User: A tryptophan sits on a strand at this site on a phage head-tail adapter protein. How does my minibinder meet it?

Target: MRLLAGLFEGVESETPYGGRAVSWNALGSVWLKPGPRHRREKSEPGGARTSETMAAEARADPRLTEDRVLRFGGADWRIRSAETVGGIAILTLERTT

Starting binder: SLGMSEEEAMEELKKLLPEVADRSPSDLSEDDLQNLLDVNRQNKIRAAIIRRLIEAKRAKAAQ

A model of the two together, with the target as the first chain:
Amino acid sequence: MRLLAGLFEGVESETPYGGRAVSWNALGSVWLKPGPRHRREKSEPGGARTSETMAAEARADPRLTEDRVLRFGGADWRIRSAETVGGIAILTLERTT
Amino acid sequence: SLGMSEEEAMEELKKLLPEVADRSPSDLSEDDLQNLLDVNRQNKIRAAIIRRLIEAKRAKAAQ
């Protein structure tokens, strides 16, 4: 099953007050085939923490690079790795929201 | 522009966005359209077209 995801990149800029700000720049959209999803809960001081990753596929696309964000399913997914094999981008995604 | 039919809106969208050029309205879920709106929100023409398609999806779901 394929879905249409939004693609964003983070852009850092210096504020008028000397600080750093990050804004999210929309790059377009990407047809995505979601793959296996892995959810891991860790018990740490201060409470449980959830880590979520997902394999995904897309057509080869030079915009799909590490640390860019795919938005779909009400969540943001950071591209942790991208590898192109035979015209297909093989992605590992990490949920950030 | 608000009088645009679903079919007219989809044809205009195909001209503007290559990623959907070979798709029909049935190939795009409401979630897909919402994601598309999010990346095109600053473009008033594109956003209006996408919102029209979302309205069509919602109208059919209410039947």

Advisor: A binder loop lays Arg23 and Leu28 against that residue, target Trp31, while binder Glu19 hydrogen-bonds to it and to target Ser29. From the binder's second helix, Asp32, Asn35 and Leu36 engage target Leu4, and Val39 rests on nearby strand residues. All structures and binding changes here are computed predictions, not experimental observations. Each variant is compared with the parent sequence, meaning the best design so far.

User: What does Asp27Glu do in the binder's loop?

Advisor: It is predicted to bind more weakly. Either acid only grazes target Trp31. Elsewhere, binder Asn35 gains contact with target Phe72 and binder Val39 loses target Ala26, which doesn't clearly explain the decline.

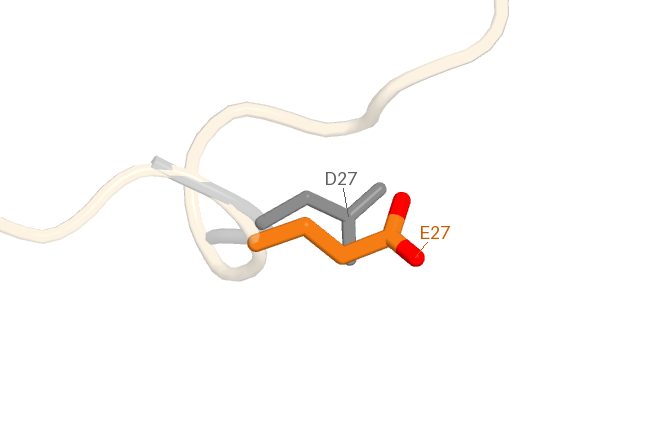
Asp27Glu, with the old side chain gray and the new one orange; target residues, otherwise blue, are too distant to be drawn. Dashes in these pictures mark polar contacts in a single prediction; the text follows the consensus of the predictions, so the two can differ.

User: What about Glu19Asp with Leu28Ala?

Advisor: The pair is computed to be strongly unfavorable, and no reliable bound structure emerges. Both swaps shorten loop residues that meet target Trp31, so either could be responsible.

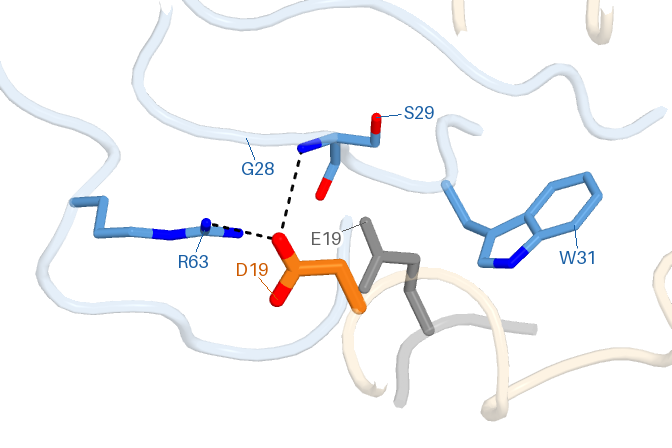
Glu19Asp beside target Gly28, Ser29, Trp31 and Arg63.

User: And Glu19Asp alone?

Advisor: It too is predicted to bind far more weakly, with no dependable pose. Aspartate keeps the charge but is a methylene shorter, so it may fail to reach target Ser29 in this loop arrangement.

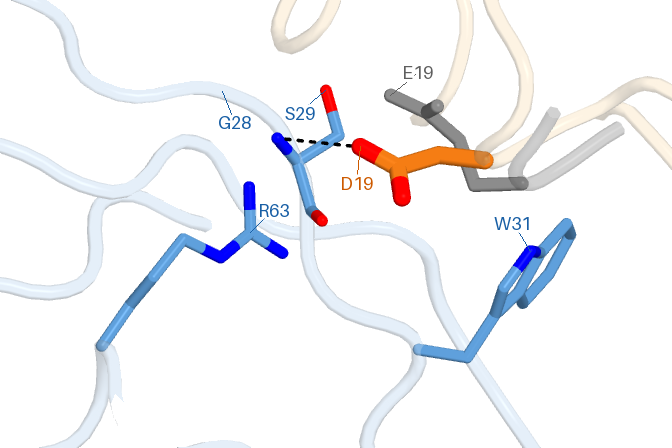
Glu19Asp alone, with target Gly28, Ser29, Trp31 and Arg63.

User: How does Leu28Ile fare?

Advisor: This swap is computed to be unfavorable. Both isomers lie against target Trp31, so the contacts offer no explanation. Branching closer to the backbone may fit less comfortably beside the ring.

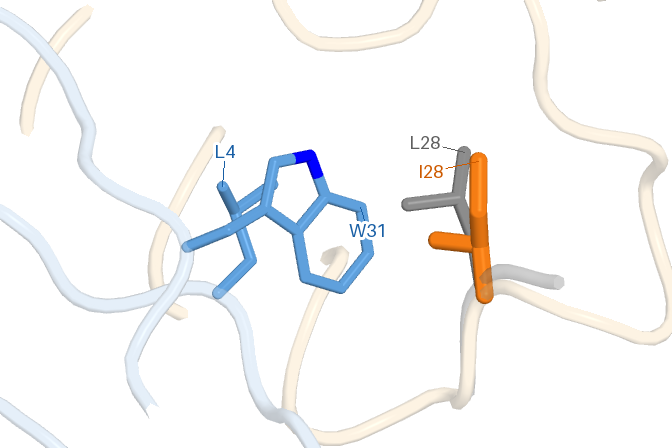
Leu28Ile near target Leu4 and Trp31.

User: What happens with Leu36Tyr, in the second helix?

Advisor: The variant is predicted to bind much more weakly. Leucine makes a nonpolar contact with target Leu4, whereas the tyrosine variant cannot be placed with confidence. Its polar hydroxyl may be hard to accommodate there.

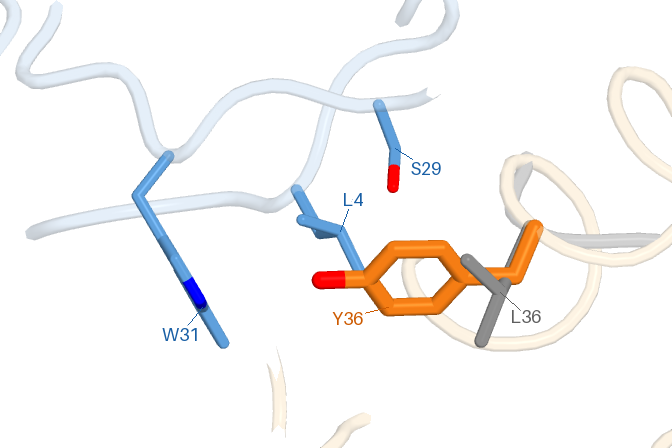
Leu36Tyr overlaid on the parent's pose, with target Leu4, Ser29 and Trp31.

User: And its neighbor, Asn35Lys?

Advisor: That is computed to be highly unfavorable. Asparagine hydrogen-bonds to the backbone of target Leu4; with lysine, the binding arrangement is uncertain. A long, positively charged side chain may fit poorly so close to the strand.

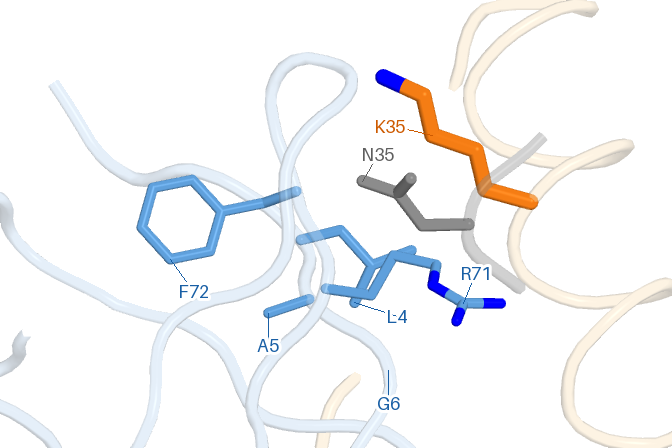
Asn35Lys among target Leu4, Ala5, Gly6, Arg71 and Phe72.

User: What does Asp32Met do on that helix?

Advisor: It is predicted to bind far more weakly, and yields no trustworthy complex. Aspartate touches target Leu4 and hydrogen-bonds to its backbone. Methionine offers nonpolar surface but is a poor hydrogen-bond acceptor, which suggests the polar link matters.

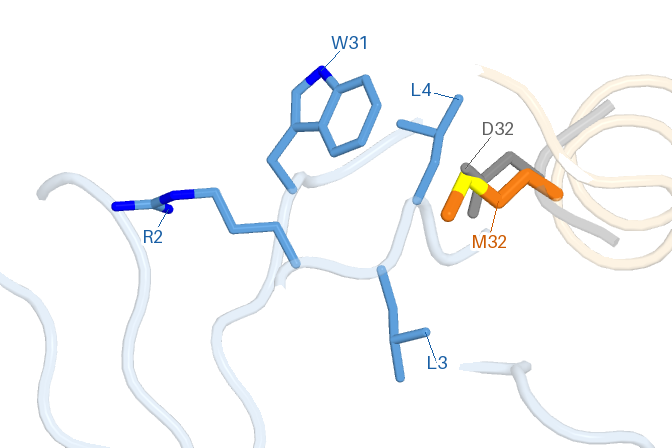
Asp32Met with target Arg2, Leu3, Leu4 and Trp31.

User: Back in the loop, what about Val20Glu?

Advisor: This variant is predicted to bind more tightly and becomes the parent sequence. Valine only brushes target Leu4 and Trp31, while glutamate lies against Trp31 and Arg2 and forms a salt bridge with that arginine. Its reach and negative charge plausibly help.

The loop's contacts also shift. Binder Glu19 gives up its hydrogen bonds, and binder Pro18 takes over the backbone bond to target Trp31 while settling against Leu4 and Ser29.

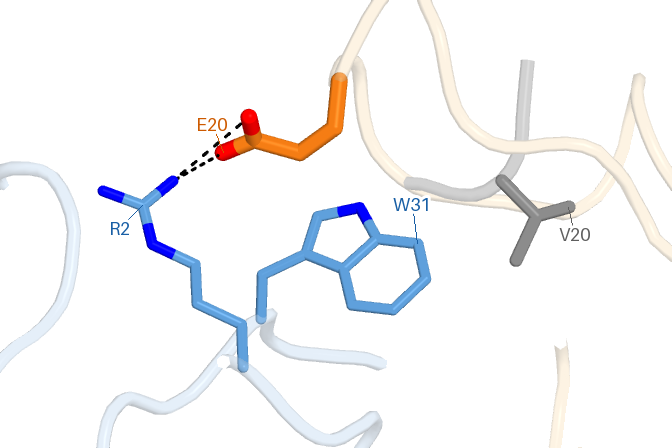
Val20Glu with target Arg2 and Trp31, the old binder overlaid on the new pose.

User: How does Asp31Glu do in the binder's second helix?

Advisor: It is computed to be strongly unfavorable. Aspartate hydrogen-bonds to the backbone of target Gly73; glutamate keeps that bond, presses against Gly73 and also bonds to Gly74. These added contacts don't account for the result.

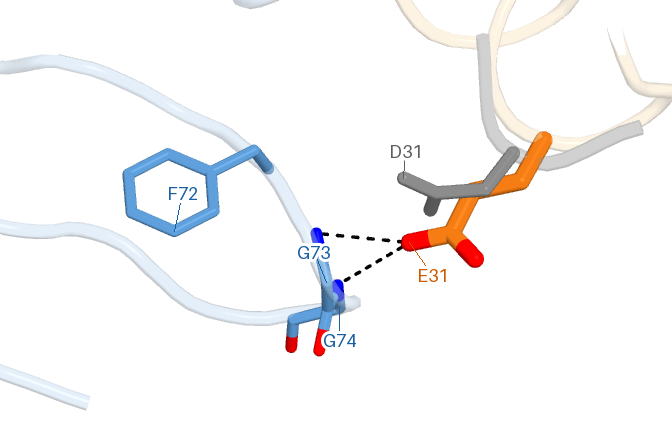
Asp31Glu beside target Phe72, Gly73 and Gly74.

User: Suppose the loop takes Pro18Phe and Arg23Trp together?

Advisor: Then it is predicted to bind much more weakly, without a well-defined pose. Both original residues touch target Trp31. The bulky aromatic replacements might crowd it, or losing proline might loosen the loop, but the effects cannot be separated.

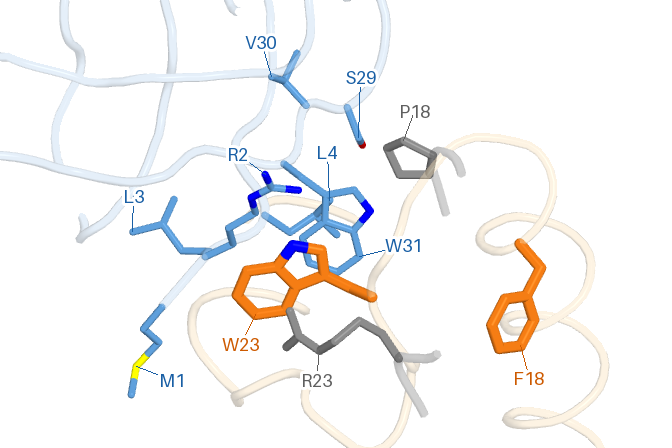
Pro18Phe and Arg23Trp overlaid on the parent's pose, near target Arg2, Leu4, Ser29 and Trp31.

User: What about Leu28Thr?

Advisor: The swap is computed to be very unfavorable, leaving the binder's placement unresolved. Threonine is smaller and more polar than leucine and, like isoleucine, branches near the backbone. Leucine's shape probably covers target Trp31 better.

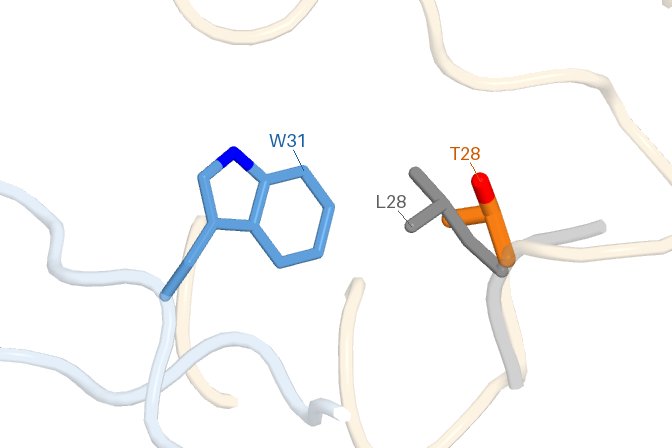
Leu28Thr superimposed on the parent's pose beside target Trp31.

User: And Glu20Ile with Asp32Leu?

Advisor: Together they are predicted to bind far more weakly, and no convincing complex results. These nonpolar side chains can make neither the salt bridge to target Arg2 nor the hydrogen bond to target Leu4. Either loss could contribute.

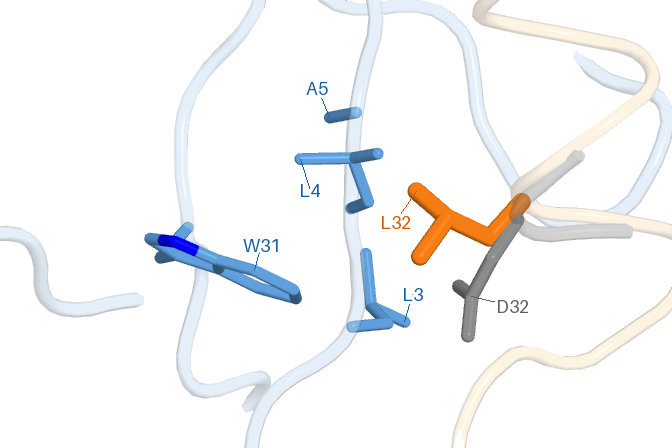
Asp32Leu overlaid on the parent's pose, with target Leu3, Leu4, Ala5 and Trp31.

User: What comes of Arg23Lys with Asp32Glu?

Advisor: The combination is computed to be favorable, and both swaps join Val20Glu in the parent sequence. Lysine keeps arginine's contact with target Trp31 and adds a hydrogen bond to the backbone of Arg2. The longer acid retains the bond to target Leu4 and extends its packing to Leu3.

Meanwhile, binder Glu20 moves its salt bridge from target Arg2 to Arg59 and leaves Trp31, which binder Ala21 now touches. A closer fit along the target's first residues may explain the gain, though neither swap can be credited alone.

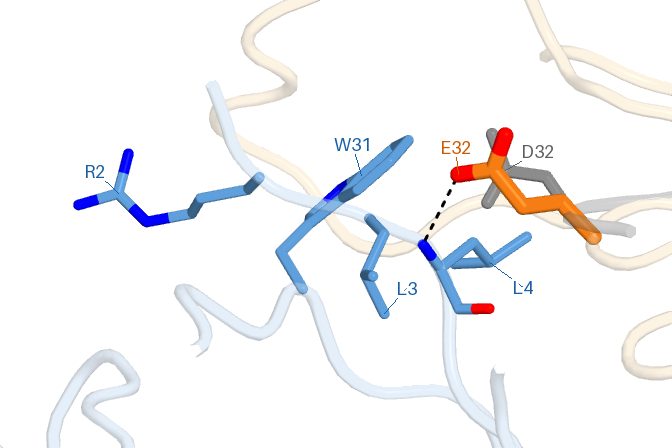
Asp32Glu with target Arg2, Leu3, Leu4 and Trp31.

User: How does Pro18Ser compare with that parent?

Advisor: It is predicted to bind much more weakly. Proline nestles against target Leu4, Ser29, Val30 and Trp31, while the serine variant has no reliable pose. The ring probably supplies both a compact packing surface and a restraint on the loop's backbone.

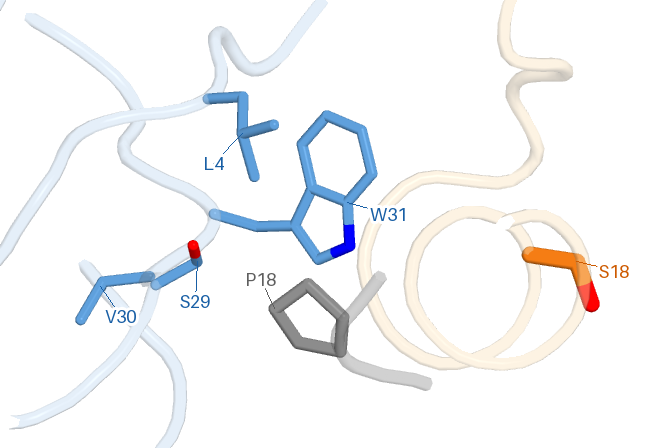
Pro18Ser superimposed on the parent's pose, with target Leu4, Ser29, Val30 and Trp31.

User: What does Asn35Thr do in the helix?

Advisor: With threonine the design is predicted to bind more tightly, so this swap enters the parent sequence. Asparagine by now leans on target Arg71 and hydrogen-bonds to its backbone; threonine instead rests on target Ala5. Binder Leu28 also loses contact with target Leu4. A compact, methyl-bearing side chain may suit this spot, which would fit lysine's poor showing.

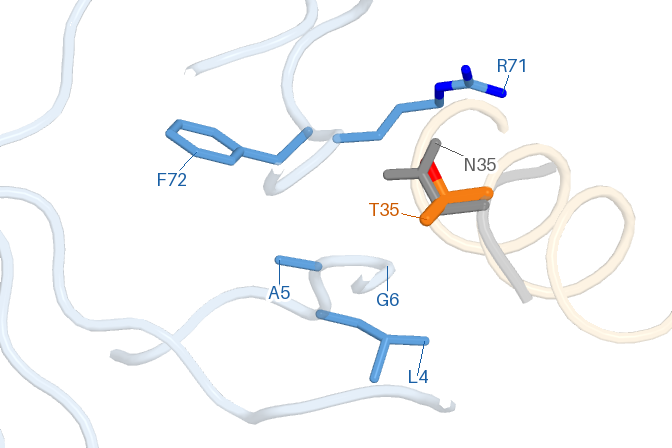
Asn35Thr among target Leu4, Ala5, Gly6, Arg71 and Phe72.

User: And Asp22Gln in the loop, with Leu36Phe in the helix?

Advisor: Predicted binding is about the same, so the parent sequence stays. Glutamine loses aspartate's salt bridge and hydrogen bond with target Arg2, while phenylalanine maintains the packing against Leu4. Other contacts shift: binder Glu20 regains target Trp31 and binder Leu28 regains Leu4, but losses include binder Pro18's backbone bond. The contrast with tyrosine hints that its hydroxyl is the difficulty, although the parents differ and these swaps could offset each other.

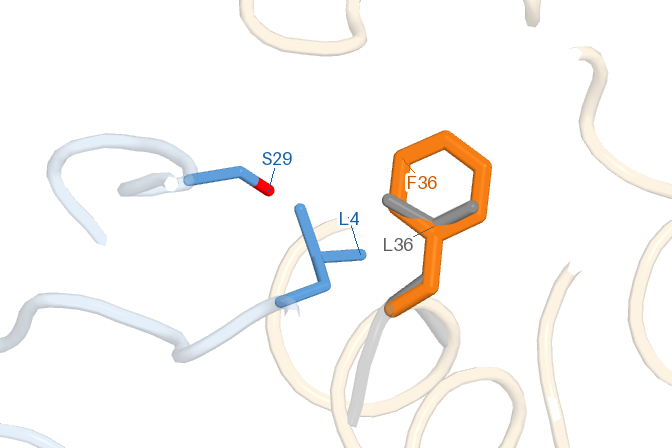
Leu36Phe beside target Leu4 and Ser29.

User: What about Ser29Thr in the binder's loop?

Advisor: It is computed to be roughly neutral and is not kept. Neither side chain makes a lasting contact with the target.

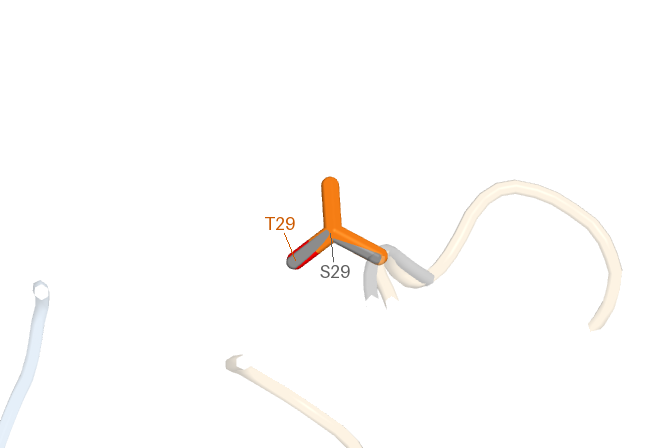
Ser29Thr, with no target residue near enough to be drawn.

User: How does binder Asp31Ser fare?

Advisor: Binding is predicted to be essentially unchanged, and aspartate stays. Serine gives up the hydrogen bonds to target Gly73 and Gly74 and merely skims them. Those bonds apparently add little, so glutamate's penalty here may reflect its length.

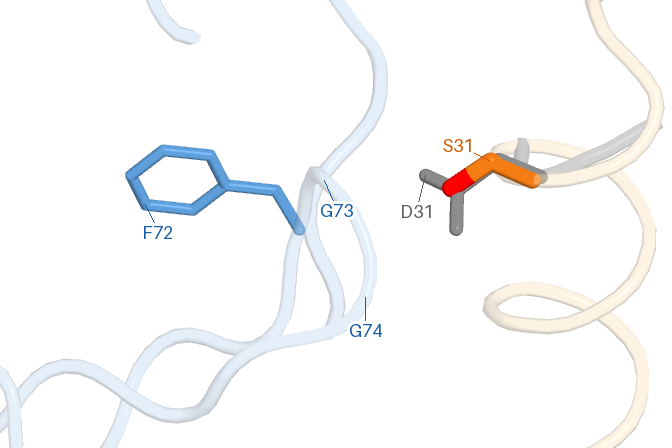
Asp31Ser beside target Phe72, Gly73 and Gly74.

User: And Glu20Asp?

Advisor: The computed effect is about neutral, so glutamate remains. Either acid forms a salt bridge from the loop to target Arg59, suggesting that charge matters more than reach here.

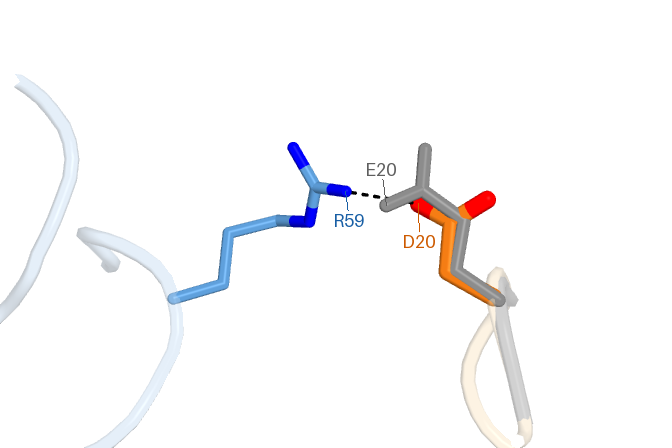
Glu20Asp with target Arg59.

User: Which design comes out best overall?

Advisor: The one carrying Val20Glu, Arg23Lys, Asp32Glu and Asn35Thr. It is predicted to bind far more tightly than the starting binder, with a confidently modelled interface.

Final binder: SLGMSEEEAMEELKKLLPEEADKSPSDLSEDELQTLLDVNRQNKIRAAIIRRLIEAKRAKAAQ

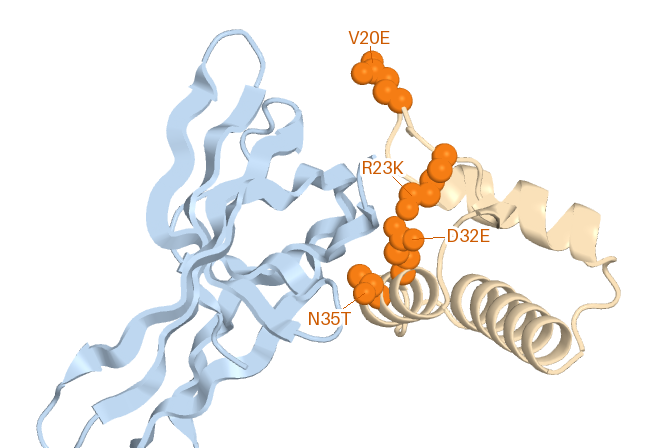
The whole final complex, with the target pale blue, the binder pale orange and the side chains that differ from the start as orange spheres.

User: So what does this target want from a binder?

Advisor: The predictions favor close nonpolar packing around target Trp31 and Leu4, supplied by binder Pro18, Leu28 and a hydrophobic residue at position 36, with Leu17 and Ala21 alongside. Around that patch, they favor an acid at binder position 20 to pair with a target arginine, and an acid at 32 to hydrogen-bond to the backbone of target Leu4, with Glu32 and Lys23 supported as a pair. At binder position 35, they prefer compact threonine against target Ala5.

Binder position 29 appears to tolerate threonine, and 31 serine. The predictions argue against replacing Pro18 or Leu28, making position 32 nonpolar, placing lysine at 35 or tyrosine at 36, and lengthening the acids at 27 or 31. Shortening Glu19 is also disfavored, at least in the starting loop, so even a swap that preserves charge needs to suit the geometry of its position.